# Substitutions in a minibinder against a DUF3006 domain protein

A lone tryptophan lay in the binding site of the target, a DUF3006 domain-containing protein from Shouchella clausii, where a group of strands met a helix rich in arginine and lysine. The binder was a 92-residue helical minibinder. All structures and outcomes described here were computed rather than measured, and real binding may differ.

Target sequence: MIIKAVIDRVEDGIATISIKDKGTEYEIEKSQLPTGAIVGDWLLVEIVGSKIGKIELDKDETIAVEKRIREKRARLNTNKSKYKK

Starting binder sequence: PSEEERDFKMLEEFVKFLGRQSPLFNFYGKRAIEEARENGGDLAEAAELLYLLSEDFEDEEYSEEIKERIKEIRKEFKEIKEKRERLERENQ

The two are predicted to dock like this:
Amino acid sequence: MIIKAVIDRVEDGIATISIKDKGTEYEIEKSQLPTGAIVGDWLLVEIVGSKIGKIELDKDETIAVEKRIREKRARLNTNKSKYKK
Amino acid sequence: PSEEERDFKMLEEFVKFLGRQSPLFNFYGKRAIEEARENGGDLAEAAELLYLLSEDFEDEEYSEEIKERIKEIRKEFKEIKEKRERLERENQ
Repeated sequence: MIIKAVIDRVEDGIATISIKDKGTEYEIEKSQLPTGAIVGDWLLVEIVGSKIGKIELDKDETIAVEKRIREKRARLNTNKSKYKK
Repeated sequence: PSEEERDFKMLEEFVKFLGRQSPLFNFYGKRAIEEARENGGDLAEAAELLYLLSEDFEDEEYSEEIKERIKEIRKEFKEIKEKRERLERENQ
């Protein structure tokens, strides 16, 4: 089974990833992350039984999420240009 | 504690709750609050961003109890935003 996750934080060689299903967080070793993965990147995570298998960068999801967040922030900035000020 | 600090704490508790439901919200919600705290920041802007981020919950299936809590929290984001904007106008 392949699911999407986001790298939430990396501390002391431990990466915490957040998984879409019920907000479950997993702690894994930083070395298990794909090369070049950083906080905020999305991942394709293989689940085999109850164990984490292969982890790959989900570049398409990372780009899509960044665009969606940028669009939400743009809506915010448009509101700040109110003539009330 | 100041009224502003109480509002920050309220937003933090809401982000903690919603973040358990959505990894995207957990990541970006925490950072929206952090930005507001670090820069003497615009709490109204943070609350509005949290409101916009929480739009994604409307399209997902949750228990009725969780759906009701989400609606309450989204309403609180909007109320905090409006309160802080009003206070800013009154200080002009």

The binder's second helix initially lay across target Trp42, Asp8, Val39, Val65 and Ile69, while its third helix followed the basic stretch from target Arg68 to Lys80. Each candidate was made from, and compared with, the best binder so far, called the working design.

## Leucine 24 to serine, tyrosine 28 to tryptophan, glutamate 35 to tryptophan

For the candidate with these substitutions, the predicted strength of binding shrank sharply. Binder Leu24 had rested on target Trp42 and Val65, binder Tyr28 on target Val65 and Ile69, and binder Glu35 had paired with target Arg73. The candidate could not be placed reliably. Disturbed hydrophobic packing was a plausible cause, but no single substitution could be blamed.

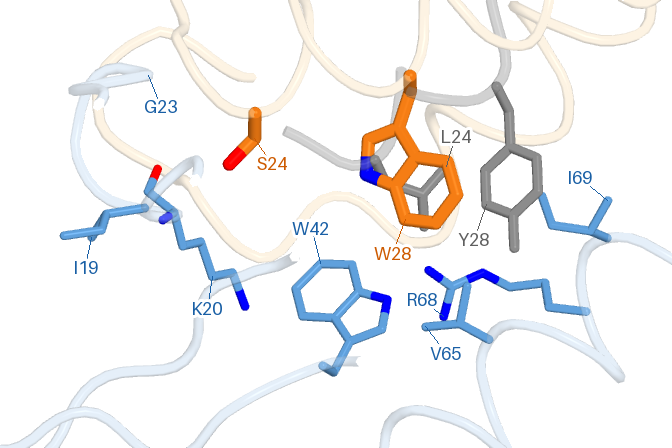
Leucine 24 to serine and tyrosine 28 to tryptophan, laid onto the earlier pose near target Trp42, Val65 and Ile69, with old side chains gray, new ones orange and target residues blue. Each close-up shows one of several predicted models, with close polar atoms joined by dashes; the text goes by what most predictions agree on, which may be fewer bonds.

## Phenylalanine 27 to valine, arginine 31 to phenylalanine, glutamate 35 to arginine

When the binder took on this set, the predicted result was a large loss of binding. Binder Phe27 had covered target Asp8, Val39 and Gly40, and binder Arg31 had hydrogen-bonded to the Asp8 backbone. No dependable pose emerged. Reduced packing, the missing hydrogen bond donor and a reversed charge near target Arg73 may each have contributed.

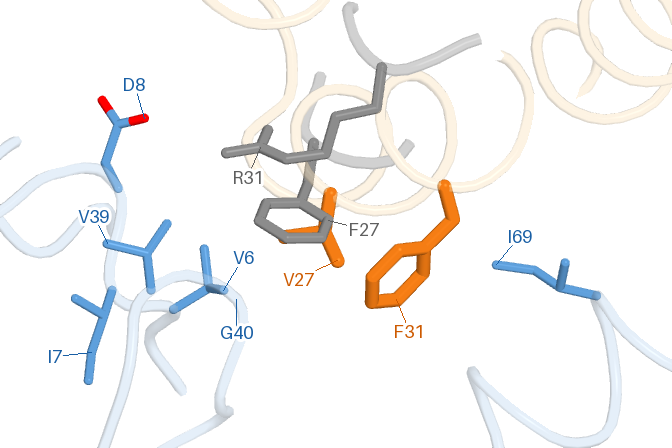
Phenylalanine 27 to valine and arginine 31 to phenylalanine, with target Asp8, Val39 and Gly40.

## Proline 23 to arginine

In the presence of arginine at position 23, modelled binding appeared greatly diminished. The proline had nestled against target Ser18, Ile19 and Lys20. A long, charged side chain may have fitted poorly there, although the candidate's position was too uncertain to confirm this.

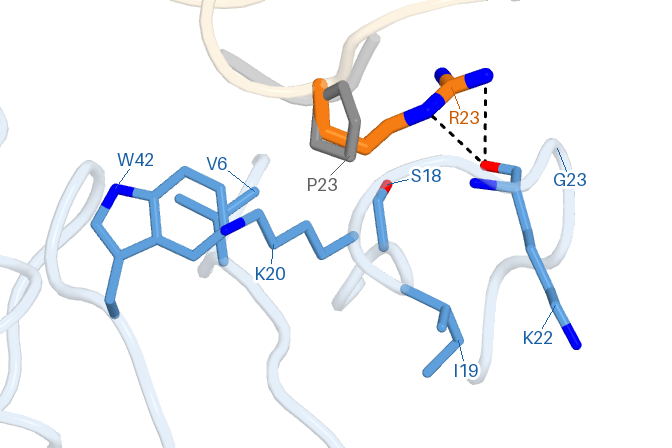
Proline 23 to arginine, with target Ser18, Ile19, Lys20 and Trp42.

## Glutamine 21 to leucine, leucine 24 to glutamate, leucine 49 to tryptophan

The computed effect of these substitutions on binding was positive, and the candidate became the working design. Binder Glu24 kept the leucine's packing on target Trp42 and Val65 and added a salt bridge to target Arg68. Binder Trp49 retained target Arg73 and Leu76 and also reached Ile69 and Lys72, as suits a broad ring lying over aliphatic side chains. Binder Leu21 only grazed target Asp21, whereas the glutamine had made no lasting contact.

Elsewhere, binder Glu45 gained packing on target Lys80, and binder Leu52 lost it on target Arg75. The new salt bridge and wider coverage probably helped, though their shares could not be separated.

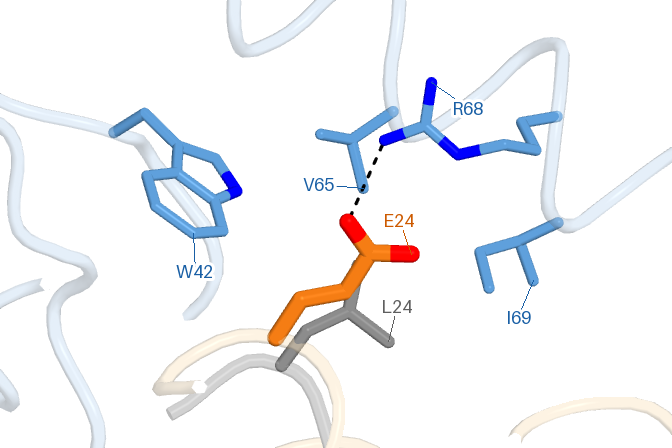
Leucine 24 to glutamate, with target Trp42, Val65, Arg68 and Ile69.

## Phenylalanine 8 to leucine, phenylalanine 14 to arginine, alanine 46 to leucine, tyrosine 62 to phenylalanine

With this group, predicted binding came out stronger than for the working design, and all four substitutions were carried forward. None of these positions touched the target consistently, before or after. Binder Glu24 came near the like-charged target Glu61, while binder Arg20 and Phe27 lost packing on target Gly23 and Val6, respectively. These shifts did not explain the gain, which may have arisen within the binder's own fold.

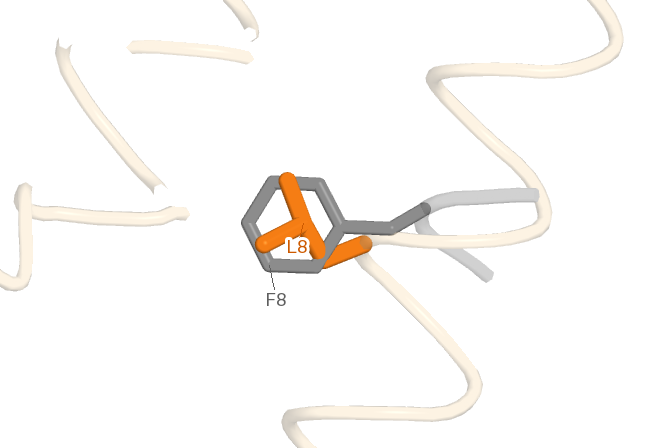
Phenylalanine 8 to leucine, with no target residue close enough to be drawn.

## Arginine 31 to glutamate

When glutamate was introduced at position 31, the modelled complex was much weaker. In the working design, the arginine held target Asp8 through both a backbone hydrogen bond and a salt bridge. The glutamate paired with target Arg73 instead, and binder Phe27 lost its packing on Asp8. Although binder Glu24 no longer sat near target Glu61, neither that relief nor the new pairing seemed to replace the hold on Asp8.

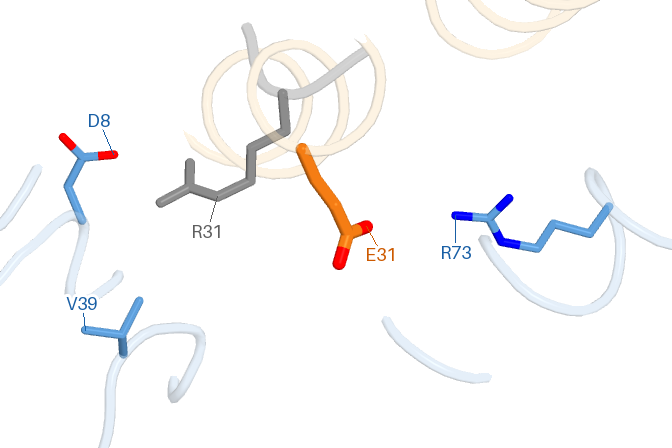
Arginine 31 to glutamate, with target Asp8, Val39 and Arg73.

## Phenylalanine 27 to lysine, tyrosine 28 to tryptophan, glutamate 85 to phenylalanine

For this candidate, the expected strength of binding fell steeply. Binder Phe27 and Tyr28 had together spanned the target's strands and helix, and binder Glu85 had packed against and hydrogen-bonded to target Tyr83. No trustworthy pose was obtained. Placing a charge against target Val39 may have been costly, but the other substitutions could equally have mattered.

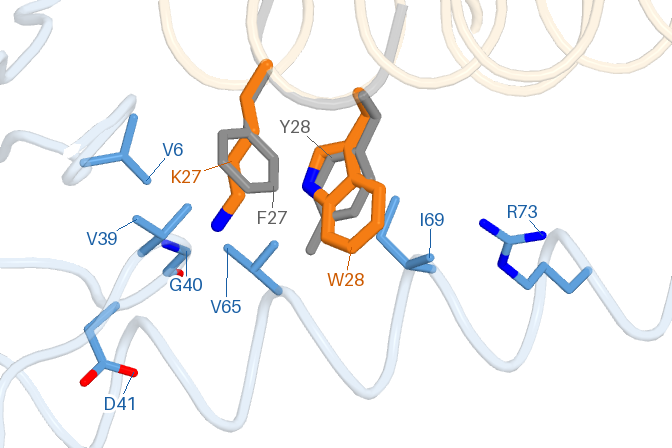
Phenylalanine 27 to lysine and tyrosine 28 to tryptophan, laid onto the earlier pose near target Val39, Gly40, Val65 and Ile69.

## Tyrosine 28 to histidine, isoleucine 33 to valine, alanine 36 to phenylalanine, aspartate 59 to glutamate

Taking on these substitutions resulted in a large predicted loss of binding. Binder His28 still met target Ile69 but lost the tyrosine's contact with Val65. The other positions had no regular target contact in either form. A smaller, more polar ring probably covered this hydrophobic patch less well, though changes within the binder could not be excluded.

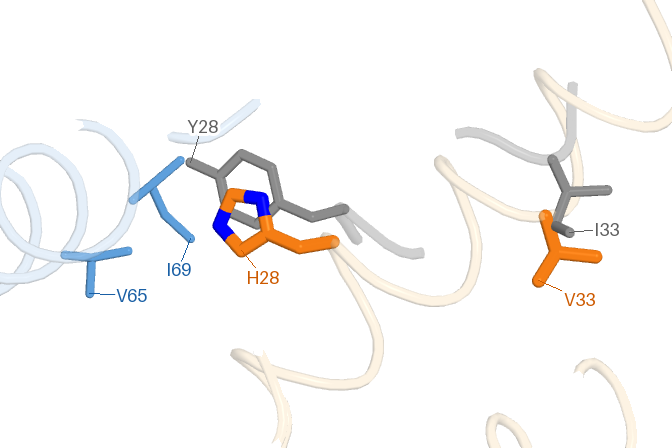
Tyrosine 28 to histidine and isoleucine 33 to valine, with target Val65 and Ile69.

## Phenylalanine 27 to leucine, arginine 31 to serine, glutamate 48 to aspartate, leucine 53 to valine

In the presence of these smaller side chains, computed binding appeared severely diminished. Binder Phe27 and Arg31 had both engaged target Asp8, binder Glu48 had met target Leu76 and Asn79, and binder Leu53 had brushed target Ile69 and Lys72. The candidate's placement was unresolved. Losing the arginine was a likely contributor, given the earlier result with glutamate at that position.

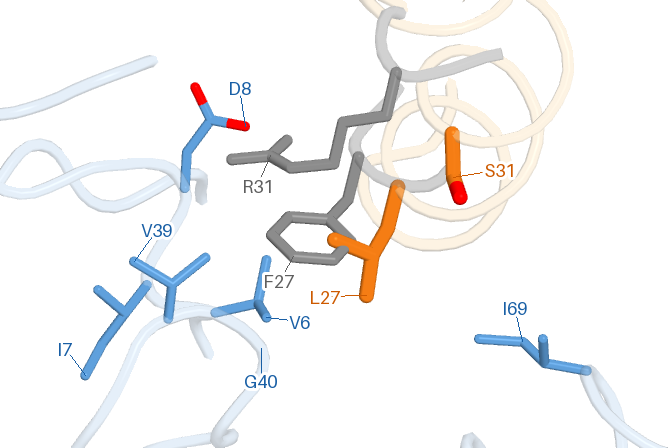
Phenylalanine 27 to leucine and arginine 31 to serine, with target Asp8, Val39 and Gly40.

## Proline 23 to alanine

The predicted effect of alanine at position 23 was positive, and it entered the working design. The alanine gave up the proline's packing on target Ile19 and Trp42, kept Ser18 and Lys20, and formed a backbone-to-backbone hydrogen bond with Lys20. Proline lacks an amide hydrogen, so restoring one may have allowed this bond. Arginine also has that hydrogen, which suggested that small size mattered too.

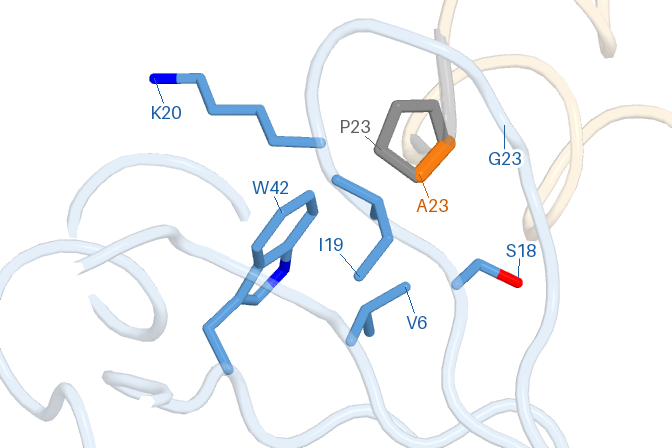
Proline 23 to alanine, with target Ser18, Ile19, Lys20 and Trp42.

## Glutamate 88 to alanine

With alanine at position 88, modelled binding came out about equal to that of the working design. Neither side chain held a persistent contact with the target, and the substitution was not kept.

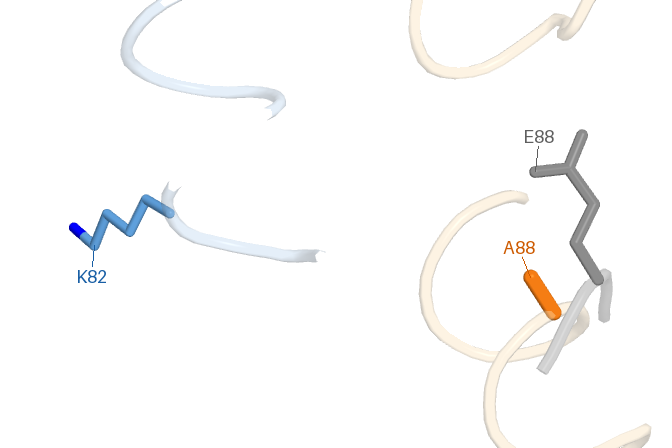
Glutamate 88 to alanine, with target Lys82.

## Tryptophan 49 to glutamate

When glutamate was introduced at position 49, the predicted complex was weaker. The glutamate formed a salt bridge with target Arg73 and still touched Leu76, but the tryptophan's packing on target Ile69, Lys72 and Arg73 was gone. Even on this basic helix, broad coverage seemed to be worth more here than a complementary charge.

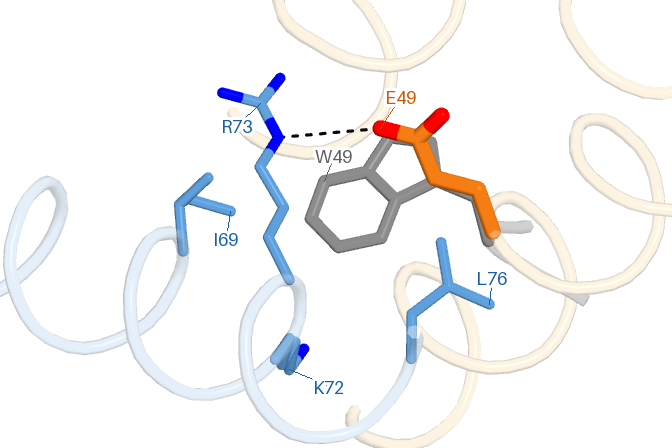
Tryptophan 49 to glutamate, with target Ile69, Lys72, Arg73 and Leu76.

## Methionine 10 to valine

For the candidate with valine at position 10, the computed strength of binding persisted at about the same level. Neither residue at this first-helix position engaged the target consistently, and the methionine was retained.

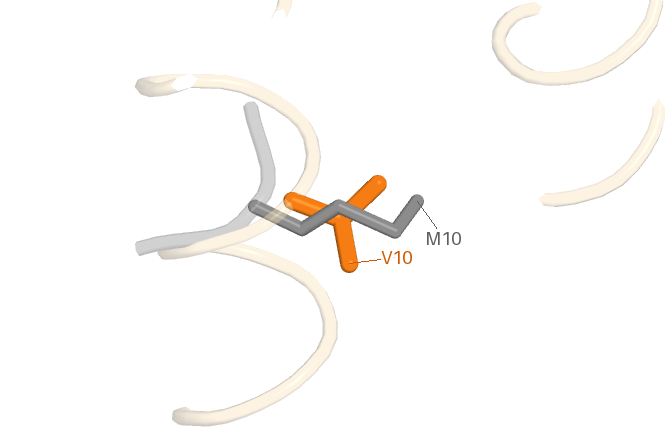
Methionine 10 to valine, with no target residue near enough to be drawn.

## Lysine 30 to proline

When the binder took on proline at position 30, the expected result was a major loss of binding. The lysine had formed salt bridges with target Asp8 and Glu25, despite the nearby positive charge of target Arg9. No reliable arrangement was found for the candidate. Proline removed the charge and probably distorted the second helix as well.

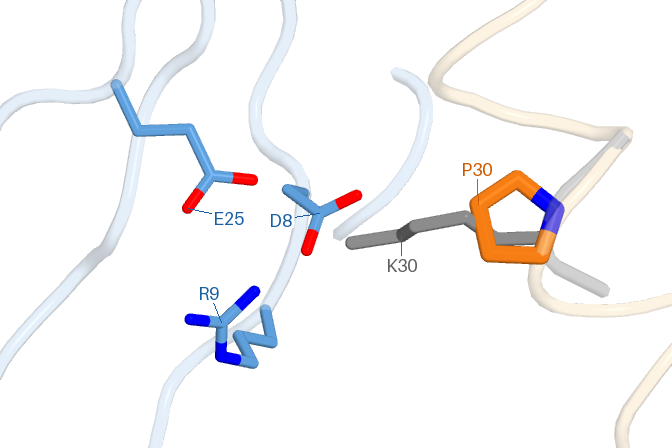
Lysine 30 to proline, laid onto the earlier pose near target Asp8, Arg9 and Glu25.

## Tryptophan 49 to aspartate

In the presence of aspartate at position 49, predicted binding appeared greatly diminished. The tryptophan had covered target Ile69, Lys72, Arg73 and Leu76, and with aspartate the pose became uncertain. Being shorter than glutamate, aspartate may have been unable to preserve even the Leu76 packing or to reach Arg73.

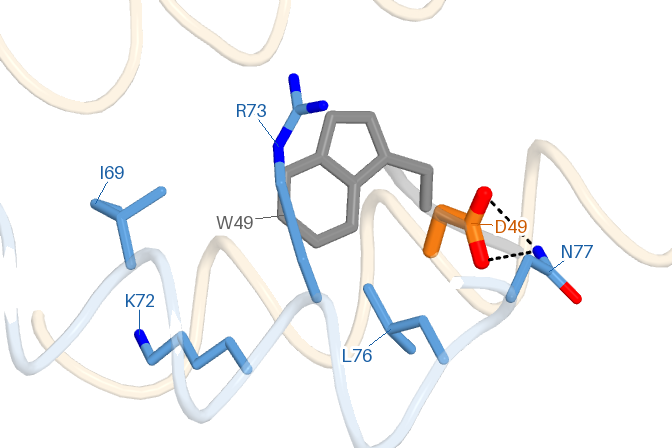
Tryptophan 49 to aspartate, with target Ile69, Lys72, Arg73 and Leu76.

## Glutamate 88 to serine

The modelled effect of serine at position 88 was essentially neutral. Like glutamate and alanine, serine made no lasting target contact there, and the working design stayed as it was.

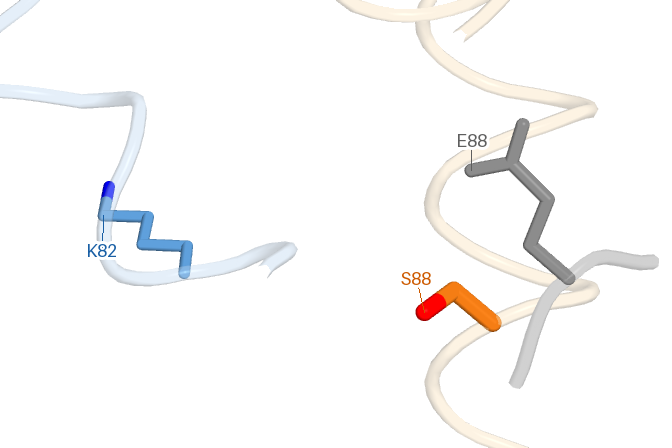
Glutamate 88 to serine, with target Lys82.

## The resulting design and the target's preferences

The best design overall was the candidate that introduced proline 23 to alanine, and its predicted binding was far better than that of the starting binder. It also carried Leu8, Arg14, Leu21, Glu24, Leu46, Trp49 and Phe62 from earlier candidates.

Final binder sequence: PSEEERDLKMLEERVKFLGRLSAEFNFYGKRAIEEARENGGDLAELAEWLYLLSEDFEDEEFSEEIKERIKEIRKEFKEIKEKRERLERENQ

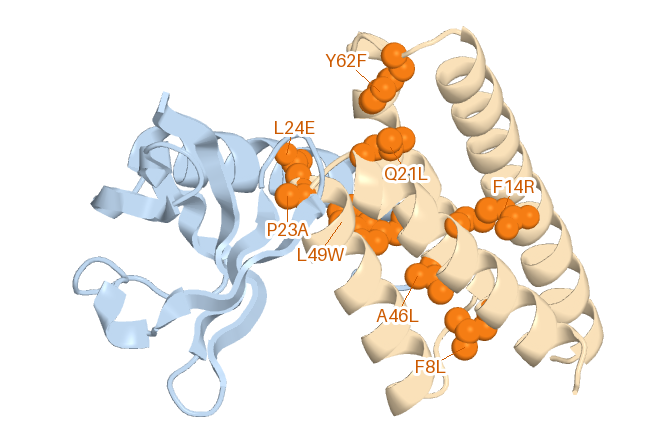
The whole final complex, with the target pale blue, the binder pale orange and side chains that differ from the start as orange spheres.

On the binder's second helix, the predictions favored a small residue at position 23 whose backbone could bond to target Lys20, and positive side chains at 30 and 31 around target Asp8. They favored designs with phenylalanine at 27 over target Val39 and Gly40, tyrosine at 28 over target Val65 and Ile69, and glutamate at 24 between target Trp42 and Arg68, although these three positions were never varied alone.

On the third helix, they favored a large aromatic side chain at position 49. Around it, binder Glu48 and Leu52 lay on target Leu76, while binder Glu45, Glu55 and Asp56, which were never varied, paired with the target's basic helix. The predictions argued against arginine at 23, proline at 30, acidic residues at 31 or 49, and combinations that replaced the rings at 27 or 28. Positions 10 and 88 tolerated the substitutions tried but offered no predicted gain.